The target is a terpene synthase N-terminal domain-containing protein from fabids.

Target sequence: MLLSKTDKPLAKVNLIDSICRLGVSYHFEQEIDDVLQDIHKCYVENGKIILEDNLSSLALLFRVLRQQGLHVSPNVFNKFKDEQRNFKEKLITDVEGMLSLYEASHMMVHGEEILEEALSFTSTHLESISTQLSPFLATQVKYSLRQAIHKNLPRLEARRYISIYEQDPSHEEILLTLAKLDFNFLQSLHQKEFGNISK

Starting nanobody, numbered sequentially along the chain: DVQLVESGGGLVQPGGSLRLSCAASESNFSSYSMAWYRQGPGEQRELVAVILSTGITAYADSVKGRFTISRDNAKNMVYLLMSNLRPEDTAVYYCNRILYTPWGQGTQVTVSS

Computed backbone of the complex, before any changes:
Amino acid sequence: MLLSKTDKPLAKVNLIDSICRLGVSYHFEQEIDDVLQDIHKCYVENGKIILEDNLSSLALLFRVLRQQGLHVSPNVFNKFKDEQRNFKEKLITDVEGMLSLYEASHMMVHGEEILEEALSFTSTHLESISTQLSPFLATQVKYSLRQAIHKNLPRLEARRYISIYEQDPSHEEILLTLAKLDFNFLQSLHQKEFGNISK
Amino acid sequence: DVQLVESGGGLVQPGGSLRLSCAASESNFSSYSMAWYRQGPGEQRELVAVILSTGITAYADSVKGRFTISRDNAKNMVYLLMSNLRPEDTAVYYCNRILYTPWGQGTQVTVSS
């Protein structure tokens, strides 16, 4: 059965991810929580994601739910393994899926072998092909692989993501505007605090 | 369910003004960001203006400087003051929370000579 155009949970998850990466999620905490609780209620049964979609979308949903502290099993990724329990070789050409899975694997807790395998598989292959990608994809790969290194610099990461988001033809114009305004306000506040200390 | 009732639309000449109103039945209205969207014939619904629960506002470039979003938390109301209207502003206008799926009926704005 086809869903109506108003039943687009993954579009909402994509928007939430953009809001978070742009550093403006603190303006929408209640809205984000309400949506993710509802998605979890509707599309996660006994910890298992029951929605069928591609690797990119399912890995994104898994990551965003875990980032919100909602229980979700990594068993959704078993369908991307072959009969020998290795991640399917054809996934290597799905760069967006590989990026999404790489990012989702960082949500692992101790003992989750599927996510350990996912991290190894994705990091190896993304590093291997990164020099052969289009400029837009190469930027996304470089950003994702670097993000774990720069977790201590959230303003730097938001600034870099604003550039990436602006180049996305499907970006939400008002969200980009809010992110730019919010970044400039925080920059000005930090400059005032530094000036006060210096004096 | 949140009930959203938009009003204040109508036919106006280019350069004219209108004020749209949105009544929301939300018990926690003051905690949410509210927005105005519009949908032209055969087009996707687009976000036009947002007002955060803190009162911070942002606008699409196409309406910046001409439209003003505001809210009255005591009355559970959101407003859109539209000035210097152009034919391309013709659309059905909707109010809603960011990320919320149910929509009201909307209010038609037509800008024509």

Every structure here, and every judgment that a change strengthens, weakens or preserves binding, comes from computation rather than measurement.

## Leu99 and Tyr100

What verdict would you give arginine in place of the binder's Leu99, with lysine in place of Tyr100? Unfavourable: predicted binding falls sharply, and the starting design stays.

Leu99, in CDR3, nestles among the target's Lys12, Leu15, Ile16, Glu31 and Ile32, while Tyr100 only grazes Lys12. The mutant cannot be placed reliably. Putting positive charges beside a lysine and a largely greasy patch is probably costly, though the two changes cannot be separated.

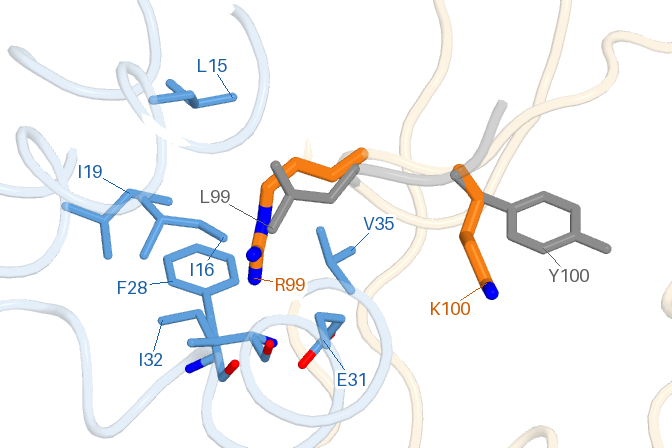
Arg99 and Lys100 laid onto the earlier pose near target Leu15, Ile16 and Glu31, with old side chains gray, new ones orange and target residues blue. These views use one predicted model apiece and draw its polar contacts as dashes; only those that persist from model to model count as bonds in the text.

## Leu52

Would you keep or cut methionine in place of the binder's Leu52? Cut it: predicted binding worsens.

In CDR2, Leu52 rests against the target's His27 and Phe28. Methionine keeps these and adds Leu178, while the binder's Thr54 now meets His27. The added contacts do not explain the loss; perhaps branched leucine fits better than a flexible chain.

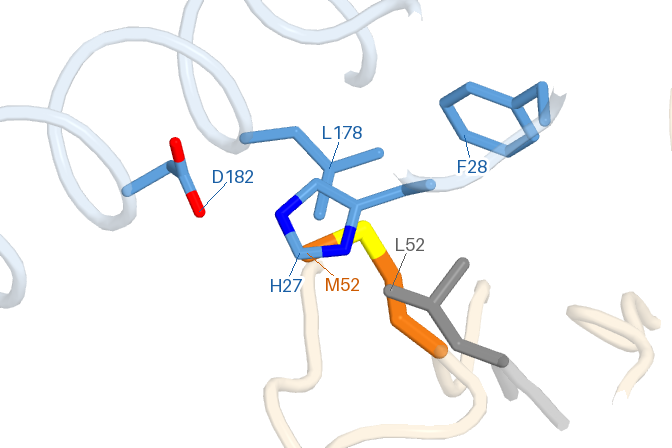
Methionine in place of Leu52, with target His27, Phe28 and Leu178.

## Arg97 and Tyr100

Does phenylalanine in place of the binder's Arg97, with arginine in place of Tyr100, help or harm? It harms predicted binding, so neither is kept.

Arg97 skims the target's Asp34, and Phe97 merely skims Glu31. Arg100 exchanges a faint contact with target Lys12 for a salt bridge to Asp34, but the binder's Leu99 stops leaning on Lys12. A new salt bridge, then, does not guarantee a better design.

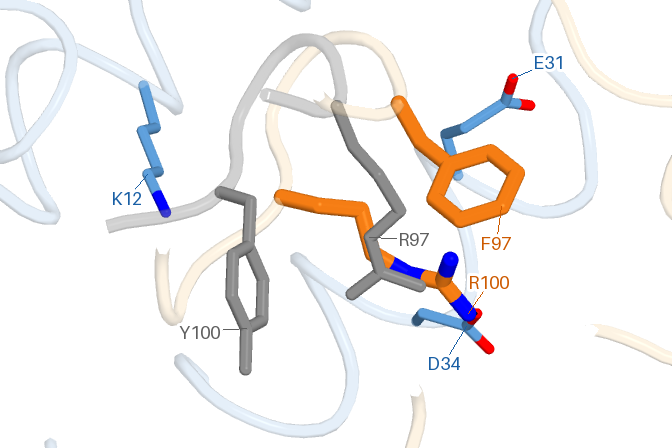
Phe97 and Arg100, with target Lys12, Glu31 and Asp34.

## Ser53 and Thr101

With lysine in place of Ser53 and aspartate in place of Thr101, the binder does about as well as before: true or false? False: it is predicted to bind better, and becomes the best design so far.

Ser53 has no lasting partner, whereas Lys53 forms a salt bridge with the target's Glu29. Asp101 turns threonine's hydrogen bond to target Lys12 into a salt bridge, although it lies near the like-charged Asp7. The binder's Ser33 gains a hydrogen bond to the backbone of target His27, and Leu99 loses its backbone bond to Lys12. Matching opposite charges plausibly explains the gain, but neither change can claim it alone.

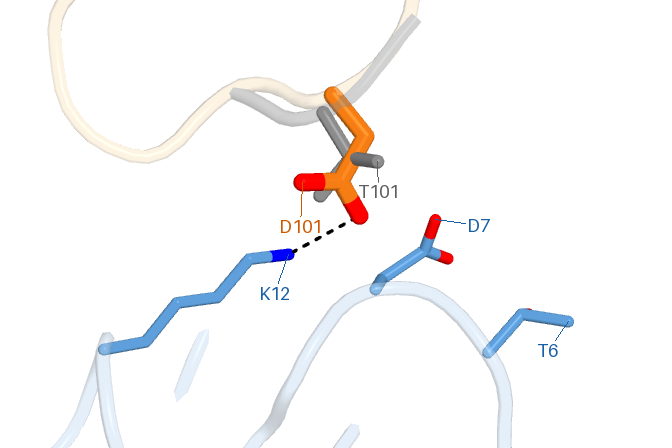
Aspartate in place of Thr101, with target Thr6, Asp7 and Lys12.

## Ser33 and Val50

How would you judge leucine in place of the binder's Ser33, with tyrosine in place of Val50? Very unfavourably: predicted binding drops steeply, and both are discarded.

Ser33, in CDR1, lies against the target's Phe28 and hydrogen-bonds with His27 and Glu31. Val50, in CDR2, touches target Ile174 and Leu178. No dependable pose emerges for the mutant. Both changes add bulk where the proteins already meet, so crowding is a reasonable guess.

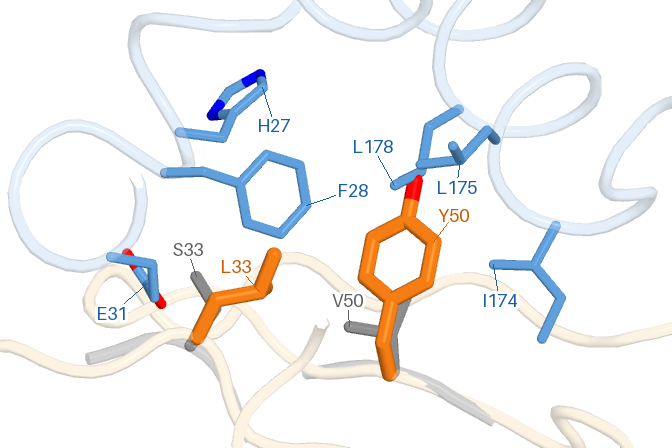
Leu33 and Tyr50 laid onto the earlier pose, with target Phe28, Glu31, Ile174 and Leu178.

## Ser33 and Asp101

What is your call on arginine in place of the binder's Ser33, with serine in place of Asp101? Cut them: computed binding is far worse.

The mutant's position on the target is uncertain. Target Glu31 might seem to invite arginine, but Ser33 bonds to it through backbone and sits close against Phe28, where a long side chain may not fit. Serine at 101 also cannot form the salt bridge to target Lys12.

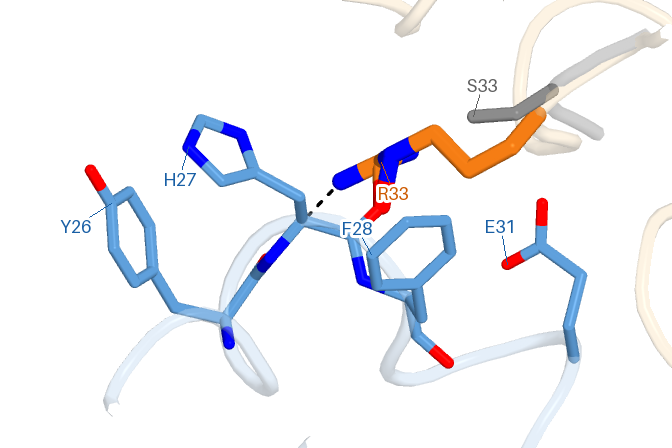
Arginine in place of Ser33, with target His27, Phe28 and Glu31.

## Leu99

Tell me plainly, does proline in place of the binder's Leu99 help or harm? It harms predicted binding severely and is dropped.

In the best design so far, Leu99 reaches the target's Lys12, Leu15, Ile16, Glu31, Ile32 and Val35. With proline, no trustworthy complex is found. Its short ring probably cannot fill that patch and may distort CDR3. Because this change stands alone, it shows that position 99 matters.

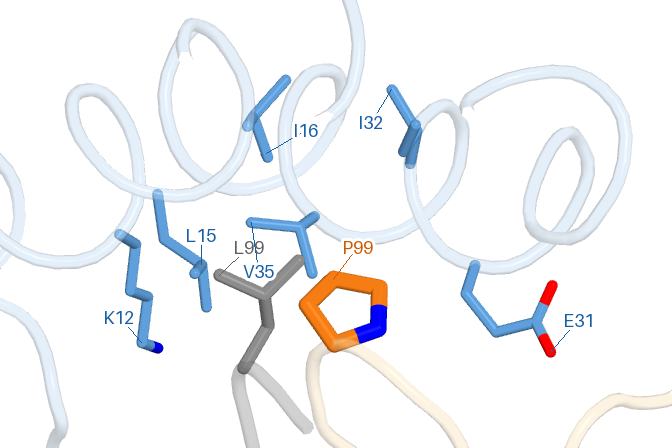
Proline in place of Leu99, with target Leu15, Ile16, Ile32 and Val35.

## Leu52 and Asp101

Suppose I claim that phenylalanine in place of the binder's Leu52, with threonine in place of Asp101, makes little difference. Am I right? No: predicted binding is much weaker, and both are set aside.

Leu52 now touches the target's His27, Phe28 and Leu178, and Asp101 pairs with Lys12. The mutant has no convincing pose. Since the starting design docks with Thr101, suspicion leans toward the larger ring at 52, without proof.

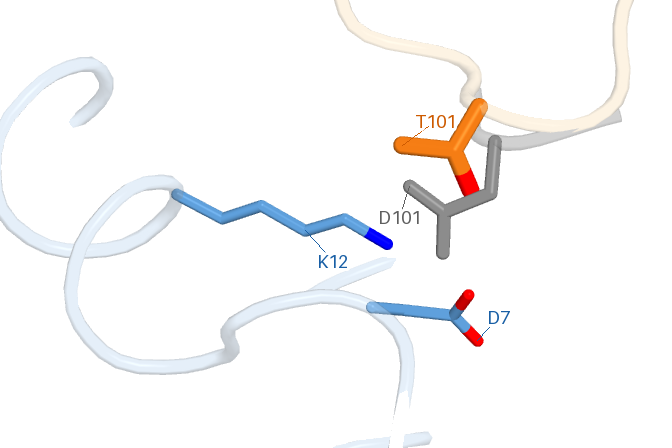
Threonine in place of Asp101, laid onto the earlier pose, with target Asp7 and Lys12.

## Leu52 and Asp101 again

What verdict goes to phenylalanine in place of Leu52 when paired with lysine in place of Asp101? Unfavourable: predicted binding falls a long way, so neither stays.

The binder shifts on the target. Phe52 retains target His27 and Leu178 but loses Phe28. Lys101 abandons target Lys12, pairing with Asp7 and touching Met1 and Ser4. Meanwhile the binder's Tyr32 loses its hydrogen bond to Asp34, and framework residues Leu47 and Ala60 part from Glu172 and Ile174 respectively. The new charge pair apparently cannot repay this wider disruption.

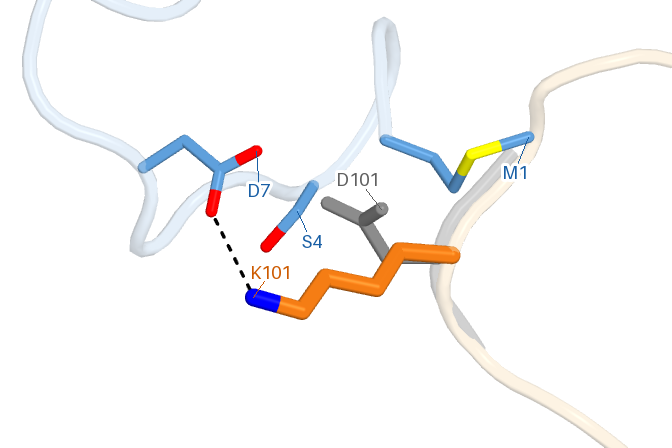
Lysine in place of Asp101, with the old binder laid onto the new pose beside target Met1, Ser4 and Asp7.

## Tyr32 and Ala58

Should we keep threonine in place of the binder's Tyr32, with asparagine in place of Ala58? We should not: modelled binding is far poorer.

Tyr32, in CDR1, spreads across the target's Gln30, Glu31 and Asp34, hydrogen-bonding to the last. Ala58, in CDR2, meets target Leu178. The mutant finds no reliable placement. Threonine probably lacks tyrosine's reach, and asparagine brings a polar group to a greasy surface; either could be responsible.

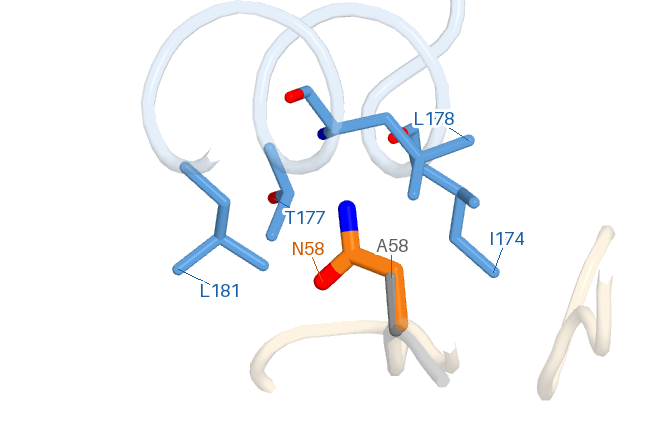
Asparagine in place of Ala58, laid onto the earlier pose, with target Ile174, Thr177 and Leu178.

## Leu52 and Lys53

Is the binder helped or harmed by lysine in place of Leu52, with arginine in place of Lys53? Harmed, and badly, in the prediction; both are dropped.

The modelled complex is too uncertain to read. Arginine could in principle preserve Lys53's salt bridge to the target's Glu29. Lysine at 52 seems the likelier problem, putting charge where leucine meets target His27, Phe28 and Leu178, though this mutant does not isolate it.

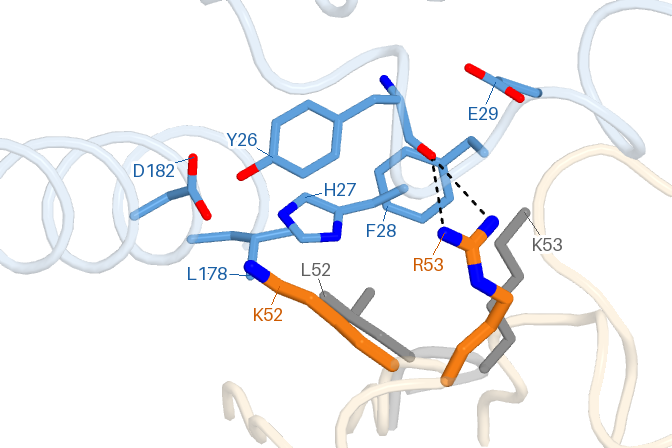
Lys52 and Arg53, with target His27, Phe28, Glu29 and Leu178.

## Ile56 and Leu99

Is it true that methionine in place of both Ile56 and Leu99 leaves the binder about level? It is false: predicted binding improves, giving a new best design so far.

In CDR2, Ile56 brushes the target's His27, while Met56 brushes Leu181, Asp182 and Phe185. Met99 keeps target Leu15, Ile16, Glu31 and Val35 but no longer presses on Lys12 or Ile32. These contacts do not explain the gain. Flexible methionine may settle more comfortably at either site.

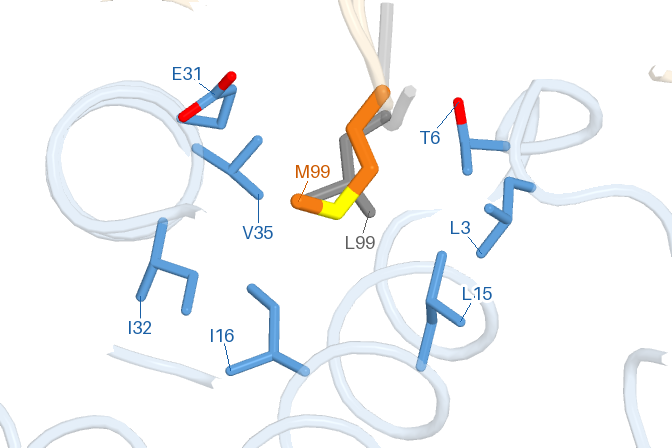
Methionine in place of Leu99, with target Leu15, Ile16, Glu31 and Val35.

## Ser33

What is your verdict on alanine in place of the binder's Ser33? Favourable: predicted binding rises, and this becomes the best design so far.

Alanine gives up the hydrogen bond to the backbone of target His27, but keeps the contact with Phe28 and its own backbone bond to Glu31. The binder's Ala58 gains target Thr177, while Ile98 leaves Phe28. A small nonpolar group seems to suit this spot better than a hydroxyl, and the failed mutants carrying leucine or arginine here are consistent with limited room.

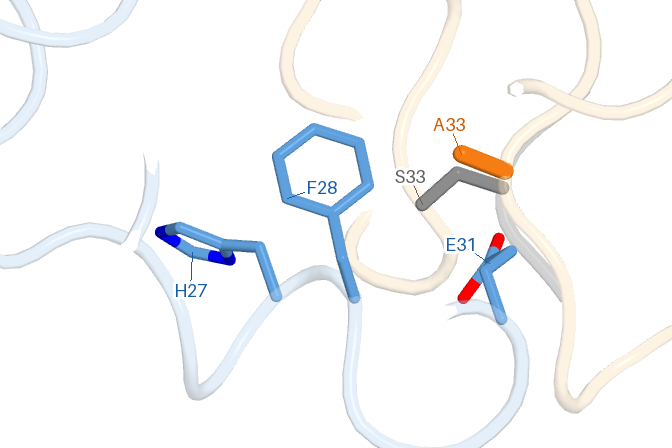
Alanine in place of Ser33, with target His27, Phe28 and Glu31.

## Leu52 alone

Would you keep asparagine in place of the binder's Leu52, cut it, or be indifferent? Cut it: predicted binding worsens greatly.

No credible pose remains. Asparagine is close to leucine in size, so its polarity probably suits the target's His27, Phe28 and Leu178 poorly. Since methionine also does worse here, the site appears to care about both greasiness and shape.

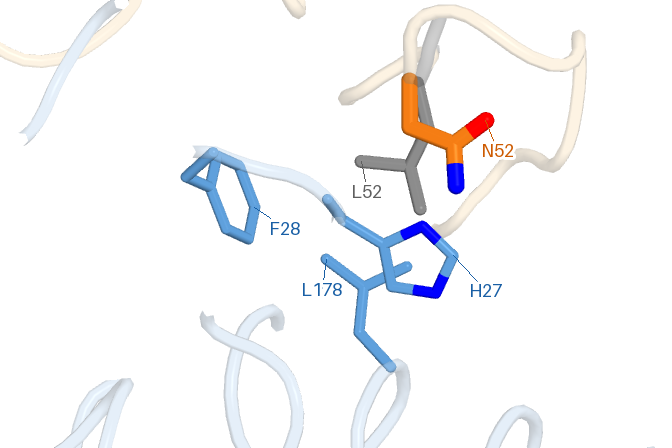
Asparagine in place of Leu52, laid onto the earlier pose, with target His27, Phe28 and Leu178.

## Met56 and Asp101

Does the binder gain or suffer with tyrosine in place of Met56 and threonine in place of Asp101? Its predicted binding suffers, so neither is kept.

Met56 by now rests on the target's Leu178, whereas tyrosine only grazes Leu178 and Asp182. Thr101 loses aspartate's contact with target Lys8 and reduces the Lys12 salt bridge to a hydrogen bond. Elsewhere the binder gains target Leu3 through Leu47 and Phe28 through Ile98, but Ala58 loses Thr177 and Met99 loses Val35. Either looser packing or the missing charge could account for the decline.

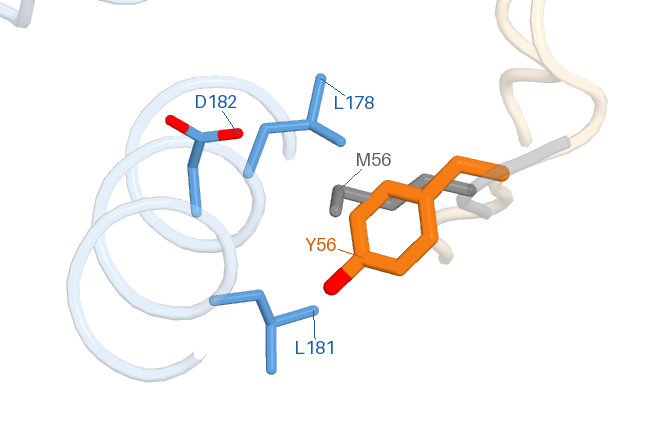
Tyrosine in place of Met56, with target Leu178, Leu181 and Asp182.

## Tyr32 and Asp101

A binder with phenylalanine in place of Tyr32 and tryptophan in place of Asp101 matches the best design so far: true or false? False: it is predicted to bind worse, and is set aside.

Lacking the hydroxyl, Phe32 keeps the target's Gln30 and Glu31 but loses Asp34. Trp101 lies against target Leu3, Lys12 and Val35, with no salt bridge. The binder's Ile98 gains Phe28, and Met99 moves onto Ile19 and Phe28, giving up Ile16, Val35 and its backbone bond to Lys12. The new nonpolar contacts apparently do not make up for what is lost.

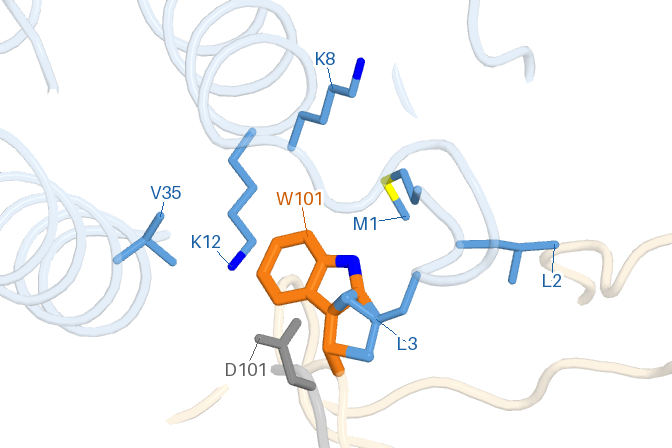
Tryptophan in place of Asp101, with target Leu3, Lys8, Lys12 and Val35.

## What this target wants

The overall best design carries Ala33, Lys53, Met56, Met99 and Asp101. It is predicted to bind far better than the start, with a confidently modelled interface.

Its sequence is: DVQLVESGGGLVQPGGSLRLSCAASESNFSSYAMAWYRQGPGEQRELVAVILKTGMTAYADSVKGRFTISRDNAKNMVYLLMSNLRPEDTAVYYCNRIMYDPWGQGTQVTVSS

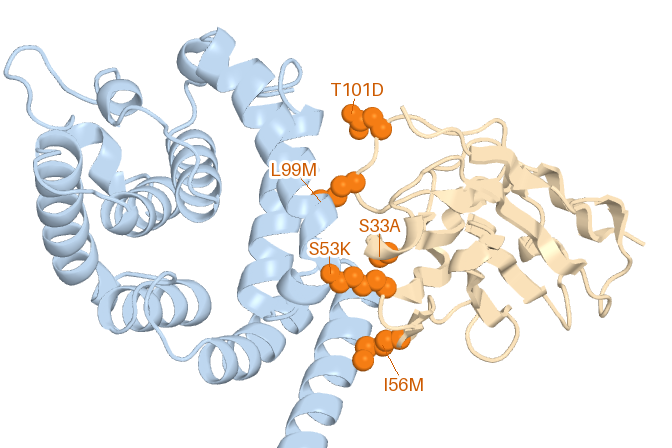
The whole final complex, with the target pale blue, the binder pale orange and side chains that differ from the start as orange spheres.

The predictions favor a nonpolar centre. The binder needs a small residue at 33, preferably alanine, against target Phe28; leucine at 52 against His27, Phe28 and Leu178; and methionine or leucine at 99 against Leu15, Ile16 and Val35. Its Leu47, Val50, Met56, Ala58 and Ala60 together cover the target's Ile174, Thr177 and Leu178.

Around this centre, they favor matched polar partners: the binder's Lys53 for target Glu29, Asp101 for Lys12, and Tyr32 for Asp34, though none is tested alone. They disfavor proline at 99 and methionine or asparagine at 52. Less certainly, because those changes come in pairs, they warn against bulk at 33 or 50, an aromatic ring at 52, positive charge at 52 or 99, and giving up the negative charge at 101.